Substitutions in a minibinder against Ferrimicrobium THEM4

The starting design is a 79-residue minibinder of three helices, modelled against the acyl-coenzyme A thioesterase THEM4 from Ferrimicrobium. All structures and binding effects described here are computed, and none is measured.

Target sequence: MGEENCFACGGKNPIGLHLEFDGVDGIVHATYRAEQRFVGWDDVLHGGITATILDEAASYVPYSMGFVTVTARLEVRYSLPIRVDEVLSIEGRFIDRRRNIVQAESVIRDADGVVRASALAKLAVLGERGAEVRGARQFL

Starting design: GLEEIVEELEKLIKQLEEEKEEVDTEDVENALDFARVVYMLAASGVAKGKGGDEALVERLRNLKNKAAKVYEDLVAENQ

Computed backbone of the complex, before any changes:
């Protein structure tokens, strides 16, 4: 979905998360191993990094459905800490669409399926994938 | 493109202004969120000297402000 230098999913960003999402039709999935370099307190993944993961998962939802969006609102719940070296399952799923706003949920679970964090996102639809002028670039 | 987005947003906000008391608060909040984000992106392009359309940015700024007013009035009436 994003630029090669995207912090969340860009393959060429040397300091990025390198998330790899797959999925179709409004359900997307990735895995992520919590890294020492992104800690906040002790061995706990920084909440900003957690939010970045949730935002990216939510953004891939409308993208998997053929739309280019930008996040207008992200509401994050931090339920349990995510610790270094834990392998996490990341899921995004479509909730609904009202006019040009897609609402999606994203969830991070541990290996036992326990929710560690979740988000509700409102994604502003800017256009369709593969259209003549694409996404945020039409504003630059 | 951007002009089509602005035109659709103008129609939406005009409708919301006319339906004030009968409008769903979530619809007004969504319109405001959309207007803010689109304005921010368009204004960023112009501010960076990338040749954005300043007239469309000004229309977006006005639409964002109108949506904010509708939202503020709705919230105040529910207080």
């Amino acid at each position: 979905m994003g630029e090669e230098n995207c912090f969340a999913c860009g393959g060429k960003n040397p300091i990025g998360l390198h998330l790899e999402f797959d999925g179709v039709d409004g359900i997307v999935h990735a895995t992520y191993r919590a890294e020492q370099r992104f800690v906040g307190w002790d061995d706990v993944l920084h909440g900003g990094i957690t939010a970045t993961i949730l935002d990216e998962a939510a953004s891939y939802v409308p993208y998997s459905m053929g739309f280019v969006t930008v996040t207008a609102r992200l509401e994050v719940r931090y339920s349990l800490p995510i610790r270094v070296d834990e392998v996490l399952s990341i899921e995004g799923r479509f909730i609904d669409r009202r006019r040009n706003i897609v609402q999606a949920e994203s969830v991070i679970r541990d290996a036992d399926g326990v929710v560690r964090a979740s988000a509700l996102a409102k994604l502003a639809v800017l256009g369709e994938r593969g259209a003549e002028v694409r996404g945020a670039r039409q504003f630059l | 493109g951007l002009e089509e987005i602005v035109e659709e947003l103008e129609k939406l906000i005009k409708q919301l202004e006319e339906e004030k008391e009968e409008v769903d608060t979530e619809d007004v909040e969504n319109a405001l969120d959309f207007a803010r984000v689109v304005y921010m992106l368009a204004a960023s392009g112009v501010a960076k000297g990338k040749g954005g359309d300043e007239a469309l940015v000004e229309r977006l700024r006005n639409l964002k402000n109108k949506a904010a007013k509708v939202y503020e009035d709705l919230v105040a009436e529910n207080q």

The binder rests its second helix across the target's strands. At the acidic end of this contact, binder D24, E26 and D27 form salt bridges with target R98, binder E29 with target R73 and K122, and binder D33 with target R73. Binder N30 lies against target I101 and hydrogen-bonds to target K122. Further along, binder F34 covers target N100, I101 and A124, binder V37 meets target V70 and A72, and binder L41 also reaches target V70. From the first helix, binder L12 leans on target R99.

Each design below alters the working design, the best so far, and is compared with it.

Design 1. Introducing N to D at position 30 leaves the binder's predicted affinity about unchanged. The second-helix asparagine hydrogen-bonds to target K122, while the aspartate forms salt bridges with target K122 and R98 and still touches target I101. The charges match, but with several binder acids already around R98, another may add little. The starting design remains the working design.

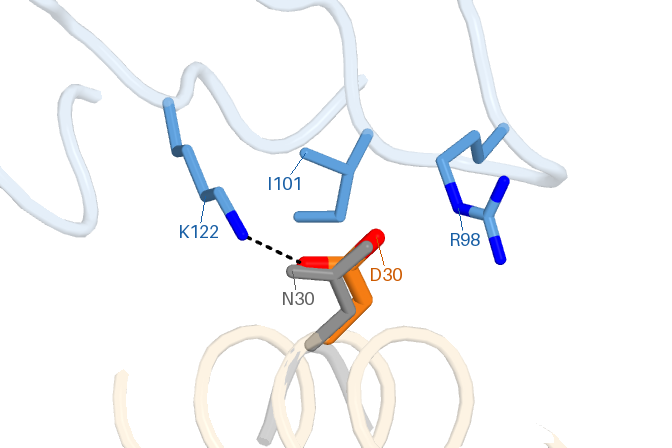
N to D at binder position 30 beside target R98, I101 and K122, with the old side chain gray, the new one orange and target residues blue. In every panel, a dashed line is a polar contact in that particular model; only those that persist from model to model count as bonds in the text.

Design 2. With E to R at position 8, D to G at 33, V to A at 38 and K to R at 50, the target is predicted to be engaged far worse. No reliable pose emerges. Beforehand, binder D33 pairs with target R73, binder E8 and V38 graze target N100 and L126 respectively, and binder K50 has no lasting contact. Glycine removes the salt bridge and may loosen the second helix, but no substitution can be singled out, and all are dropped.

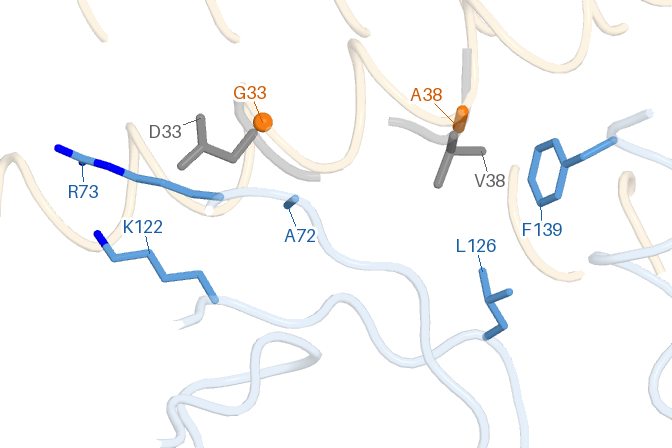
D to G at binder position 33 and V to A at 38, with target A72, R73, K122, L126 and F139.

Design 3. For the variant with Q to R at position 15, D to L at 33, V to I at 38 and N to D at 65, the predicted verdict is an improved binder. Binder L33 gives up the salt bridge to target R73 and lies against target K122, whose long carbon chain can suit a leucine. Binder I38 only brushes target L126, as the valine does, binder R15 brings a like charge near target R99, and position 65 stays clear. Binder V37 gains target A124, while binder L41 loses target V70. Better nonpolar packing is a plausible cause, though the credit belongs to the set, which becomes the working design.

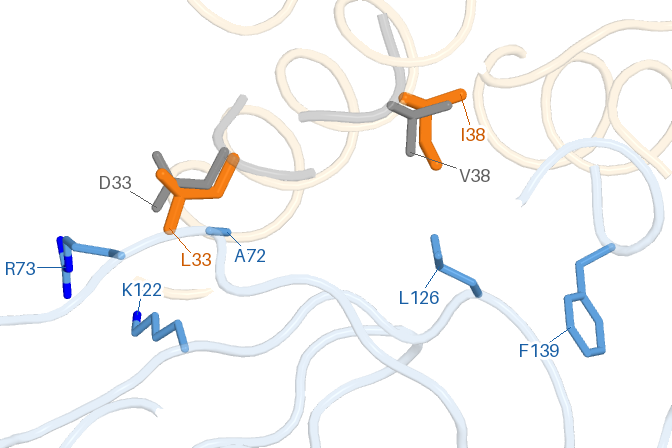
D to L at binder position 33 and V to I at 38, with target A72, R73, K122, L126 and F139.

Design 4. Combining L to V at position 2, E to D at 26, N to M at 30 and F to V at 34 is predicted to make the binder far less potent. The model cannot place it with confidence. Every replaced residue touches the target: L2 at target L140, E26 at target R98 and K122, N30 at target I101 and K122, and F34 at target N100, I101 and A124. Shorter side chains and a lost polar amide could all contribute. None is kept.

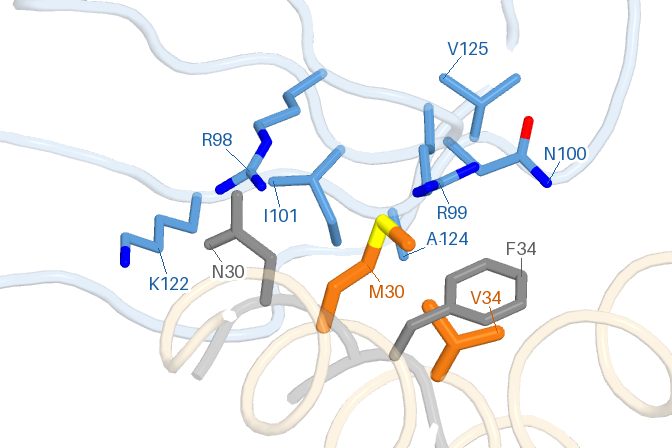
N to M at binder position 30 and F to V at 34, with target residues including N100, I101, K122 and A124.

Design 5. The binder bearing K to R at position 48 is expected to engage the target about as tightly as the working design. At the end of the second helix, lysine scarcely reaches target L140, whereas arginine rests on it and hydrogen-bonds to its backbone. Several binder residues also gain target F139, while binder A47 loses target L140. Contacts with the target's terminus, which may be mobile, bring no net benefit here, and K48 stays.

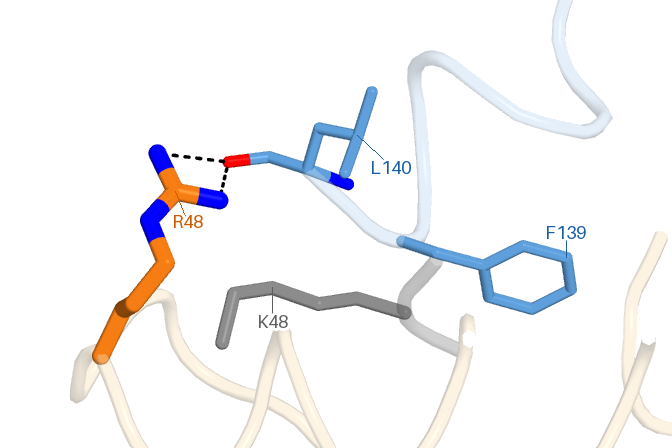
K to R at binder position 48 near target F139 and L140, with the old binder laid onto the new pose.

Design 6. Introducing N to R at position 30 sharply decreases predicted affinity. No dependable pose remains. The asparagine's place against target I101 and K122 is also close to target R98, so a long, positive side chain probably meets both crowding and repulsion. The substitution is discarded.

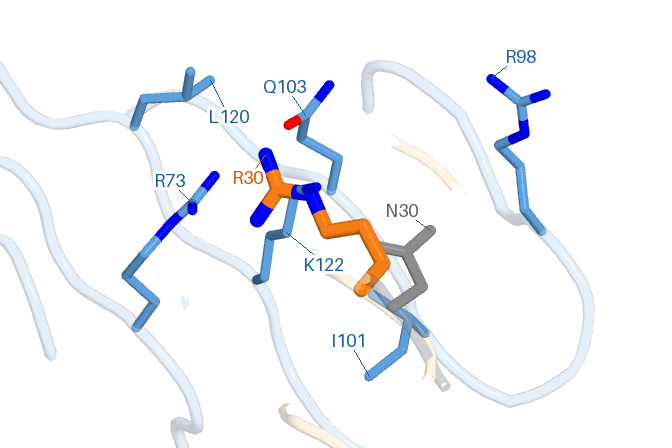
N to R at binder position 30, laid onto the earlier pose, with target residues including R73, R98, I101 and K122.

Design 7. With L to E at position 33, F to Y at 34, G to Y at 45 and K to Y at 64, modelled engagement is worse than with the working design. Binder E33 trades packing against target K122 for a salt bridge with target R73. Binder Y34 keeps the ring's contacts and adds a hydrogen bond to the backbone of target V125, binder Y45 settles against target R137 and L140, and position 64 touches nothing. However, binder E26 loses its salt bridge to target K122, and binder E29 those to target R73 and K122. These losses may outweigh the gains, and the set is left behind.

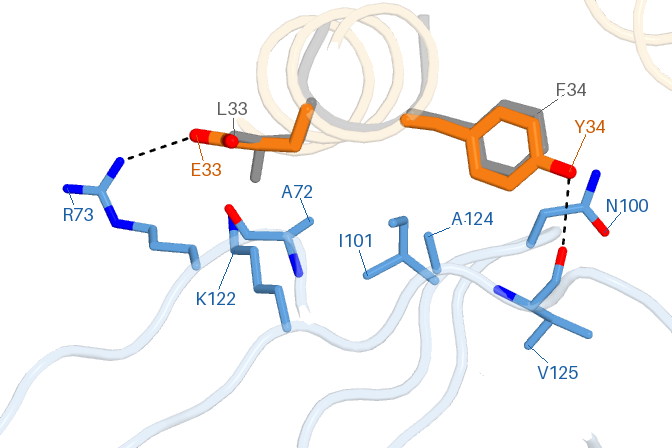
L to E at binder position 33 and F to Y at 34, with target residues including R73, K122, A124 and V125.

Design 8. For K to V at position 48, the predicted verdict is a roughly equivalent binder. Valine loses the lysine's faint contact with target L140, as binder A47 loses its own. Since arginine also makes little difference, this position seems to carry little of the interface. The working design stands.

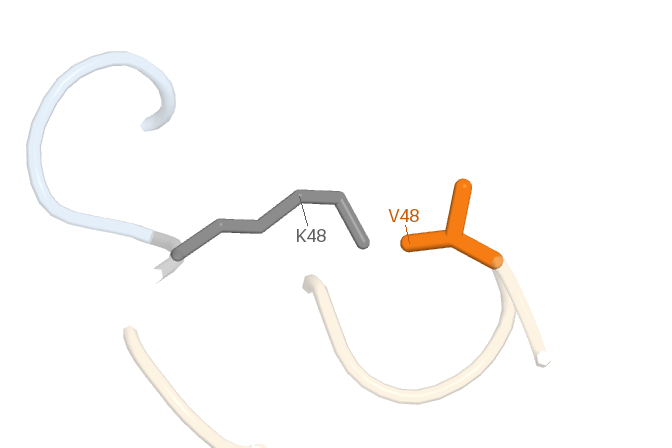
K to V at binder position 48, with the old binder laid onto the new pose and no target residue close enough to draw.

Design 9. Changing D to G at position 24 is predicted to make the binder more potent. This residue, in the loop before the second helix, gives up its salt bridge with target R98, and the pose shifts. First-helix L12 leaves target R99, and the repulsion between binder R15 and that arginine disappears. The third helix engages, with binder L56 on target F139, binder L63 on target L126 and binder V70 on target R99. Glycine's backbone freedom may permit this better seating. The variant becomes the working design.

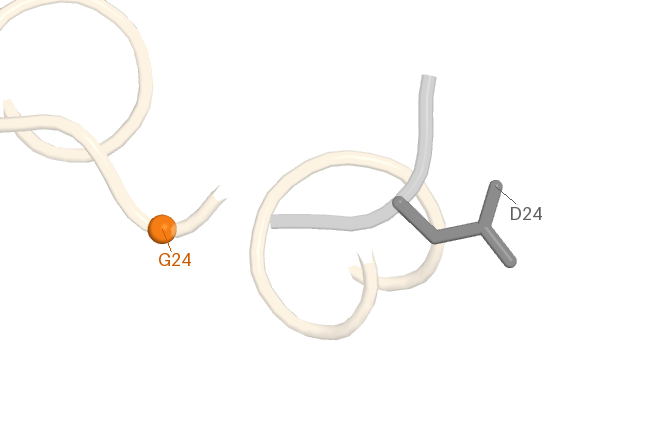
D to G at binder position 24, with the old binder laid onto the new pose and no target residue close enough to draw.

Design 10. The binder bearing I to P at position 38 is predicted to engage the target far less tightly. Only a marginal contact with target L126 disappears, which hardly explains the drop. Proline lacks the backbone hydrogen a helix needs, so it probably distorts the main binding helix. I38 stays.

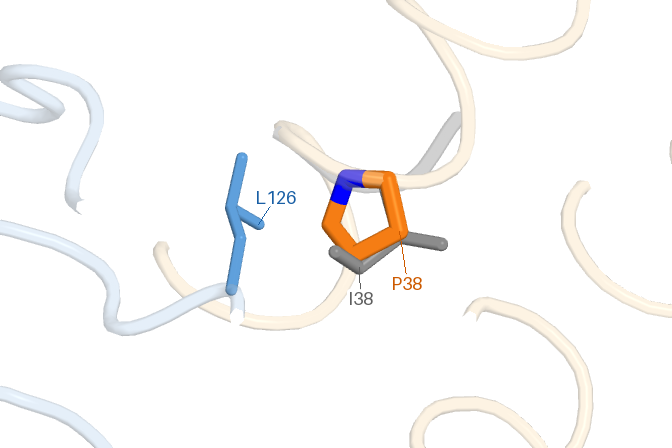
I to P at binder position 38, beside target L126.

Design 11. Introducing F to R at position 34, L to I at 63, L to V at 74 and E to S at 77 greatly decreases computed affinity. Binder R34 still touches target N100 and hydrogen-bonds to the backbone of target V125, but loses target A124. The third helix lets go as the pose shifts: position 63 leaves target L126 and F139, position 74 loses its slight touch on target R99, and position 77 loses its salt bridge there. Binder R15 again nears target R99. Either helix could be responsible, and nothing is carried forward.

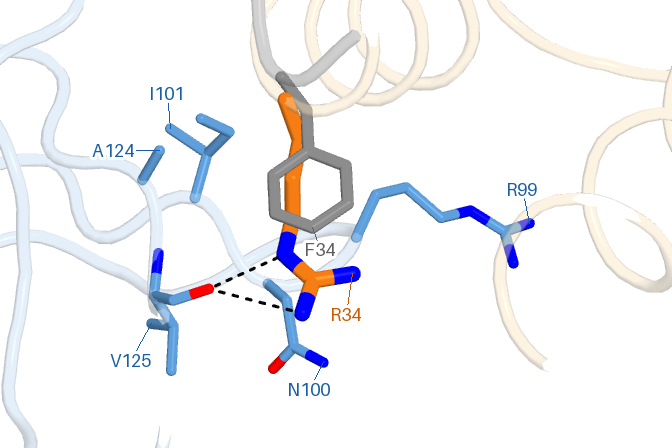
F to R at binder position 34, with target R99, N100, I101, A124 and V125.

Design 12. With K to Y at position 50, the target is predicted to be engaged about as well as by the working design. The loop lysine has no persistent partner, while tyrosine lays its ring against target F139. As at position 48, extra contact with the target's tail seems worth little. K50 remains.

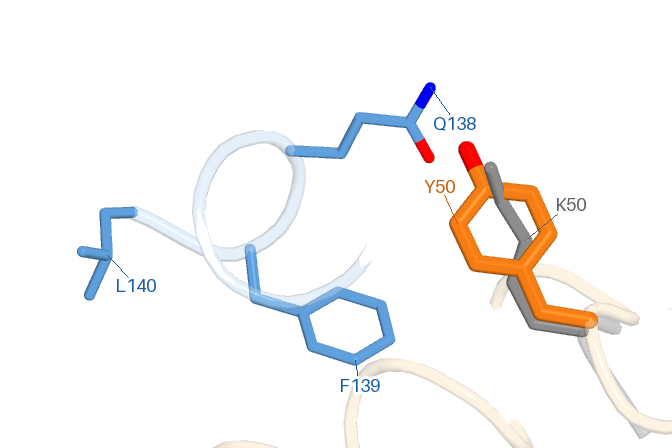
K to Y at binder position 50, near target Q138, F139 and L140.

Design 13. For V to L at position 37, the predicted verdict is an impaired binder. Leucine meets the same target residues, V70, A72 and A124, but binder L33 loses target K122. Valine seems to fit this patch already, and a longer side chain may prop the helix away. V37 is retained.

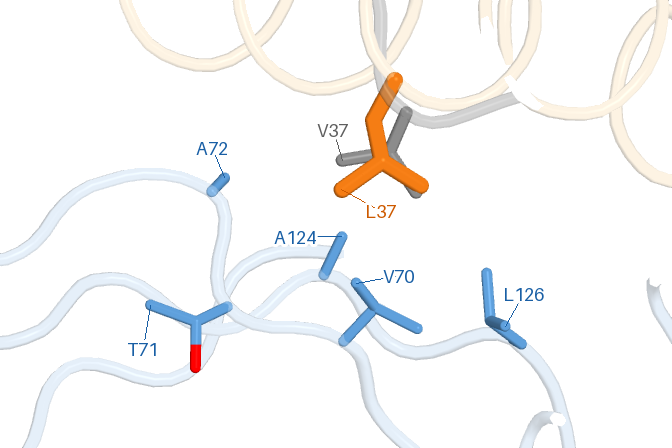
V to L at binder position 37, with target V70, T71, A72, A124 and L126.

Design 14. N to D at position 30, now on the current working design, is predicted to make the binder more potent. As in design 1, a hydrogen bond to target K122 gives way to salt bridges with target R98 and K122, and contact with target I101 persists. These contacts do not explain why the outcome differs. Possibly, with binder D24 gone and the pose shifted, R98 has more use for another acid. This becomes the working design.

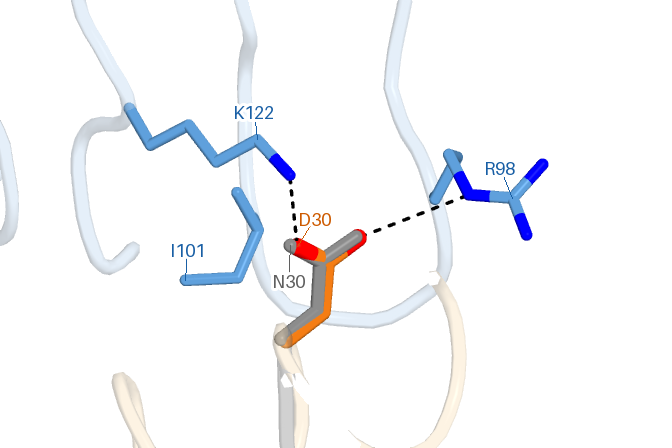
N to D at binder position 30, with target R98, I101 and K122.

Design 15. The binder bearing R to W at position 59 is expected to engage the target about as tightly as the working design. The third-helix arginine rests on target F139, while tryptophan lies against target L126, G135 and A136. One packing arrangement apparently substitutes for the other, and R59 stays.

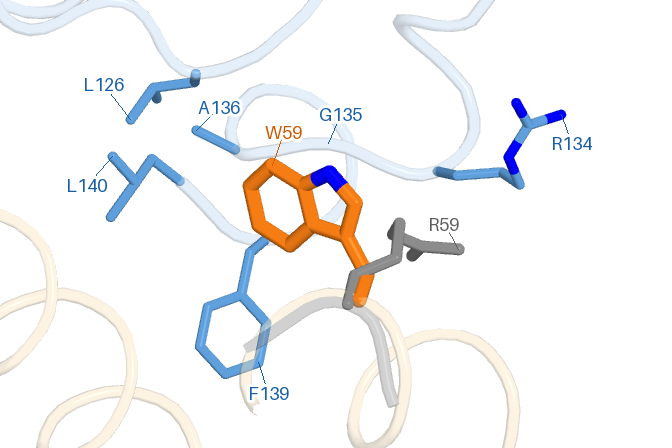
R to W at binder position 59, with target residues including L126, G135, A136 and F139.

Design 16. Introducing V to M at position 23 lowers predicted affinity by a large margin. Valine, at the end of the first helix, has no regular target contact, and methionine only skims target R99. Yet the pose moves, breaking the salt bridges from binder E26 to target K122 and binder D30 to target R98. The bulkier residue may disturb the turn that positions these acids. It is not kept.

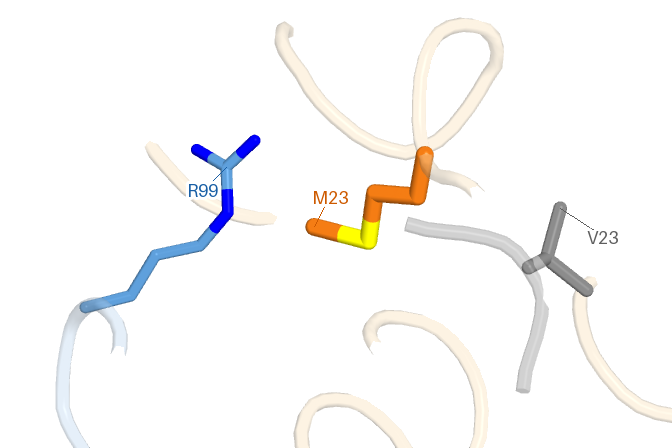
V to M at binder position 23 near target R99, with the old binder laid onto the new pose.

Design 17. With E to R at position 8, modelled engagement is far worse. Neither first-helix side chain holds a target contact, so direct contacts offer no explanation. The pose shifts, and binder D27 loses target R98, binder L33 loses target A72 and binder L56 loses target L140. Reversing the charge may act at a distance on this basic site. E8 stays.

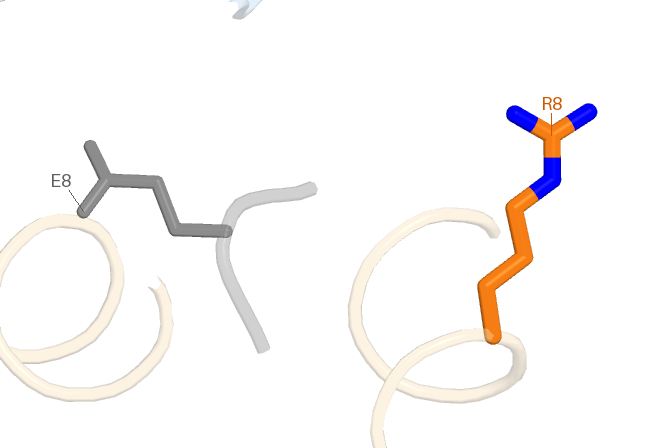
E to R at binder position 8, with the old binder laid onto the new pose and no target residue close enough to draw.

Design 18. For L to Y at position 60, the predicted verdict is a severely impaired binder. Neither residue contacts the target steadily, but the pose changes: binder E26 parts from target R98 and K122, and binder L56 from target L140. The larger ring may upset how the third helix fits against the others. L60 is retained.

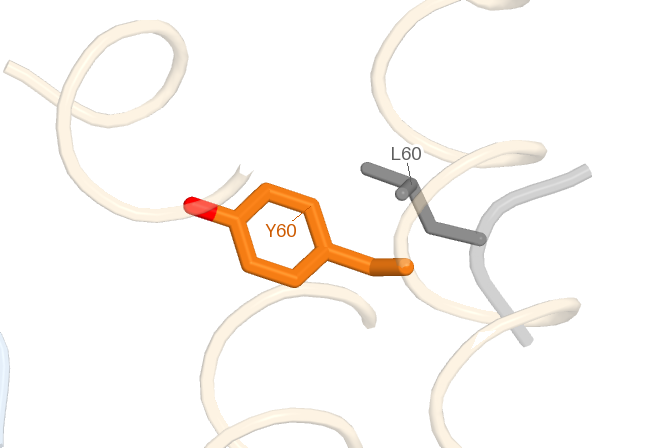
L to Y at binder position 60, with the old binder laid onto the new pose and no target residue close enough to draw.

The best overall is design 14, predicted to bind far better than the starting design, with a confidently modelled interface. It carries Q to R at position 15, D to G at 24, N to D at 30, D to L at 33, V to I at 38 and N to D at 65.

Final design: GLEEIVEELEKLIKRLEEEKEEVGTEDVEDALLFARVIYMLAASGVAKGKGGDEALVERLRNLKDKAAKVYEDLVAENQ

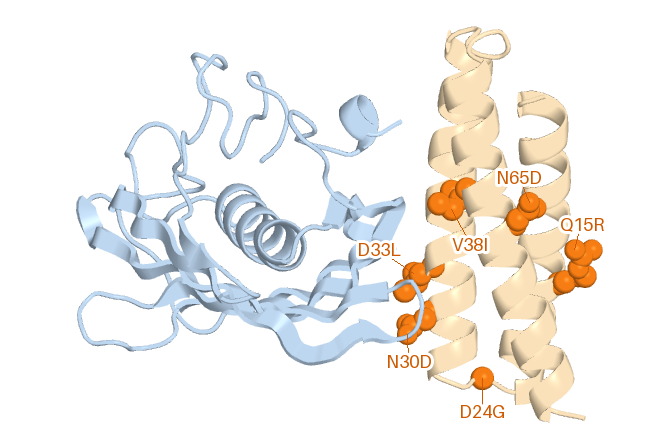
The whole final complex, with the target pale blue, the binder pale orange and side chains that differ from the start as orange spheres.

For this target, the predictions favor a second helix that begins acidic and turns nonpolar. Binder E26, D27, E29 and D30 answer target R73, R98 and K122. Binder L33 lies over target A72, R73 and K122, binder F34 over target N100 and A124, and binder L41 over target L126 and L140. Position 37 favors valine over leucine against target V70, A72 and A124. The preferences at 33 and 34 are less certain, since those positions change only alongside others.

The predictions also favor glycine at binder position 24, in a pose where the third helix contributes: binder L56, R59 and L63 meet target L140, F139 and L126, while binder V70 and E77 offer packing and a salt bridge to target R99.

They disfavor arginine at binder positions 8 and 30, proline at 38, methionine at 23 and tyrosine at 60, so even residues away from the interface deserve care. New contacts near the target's tail, from binder positions 48, 50 and 59, bring no clear predicted gain.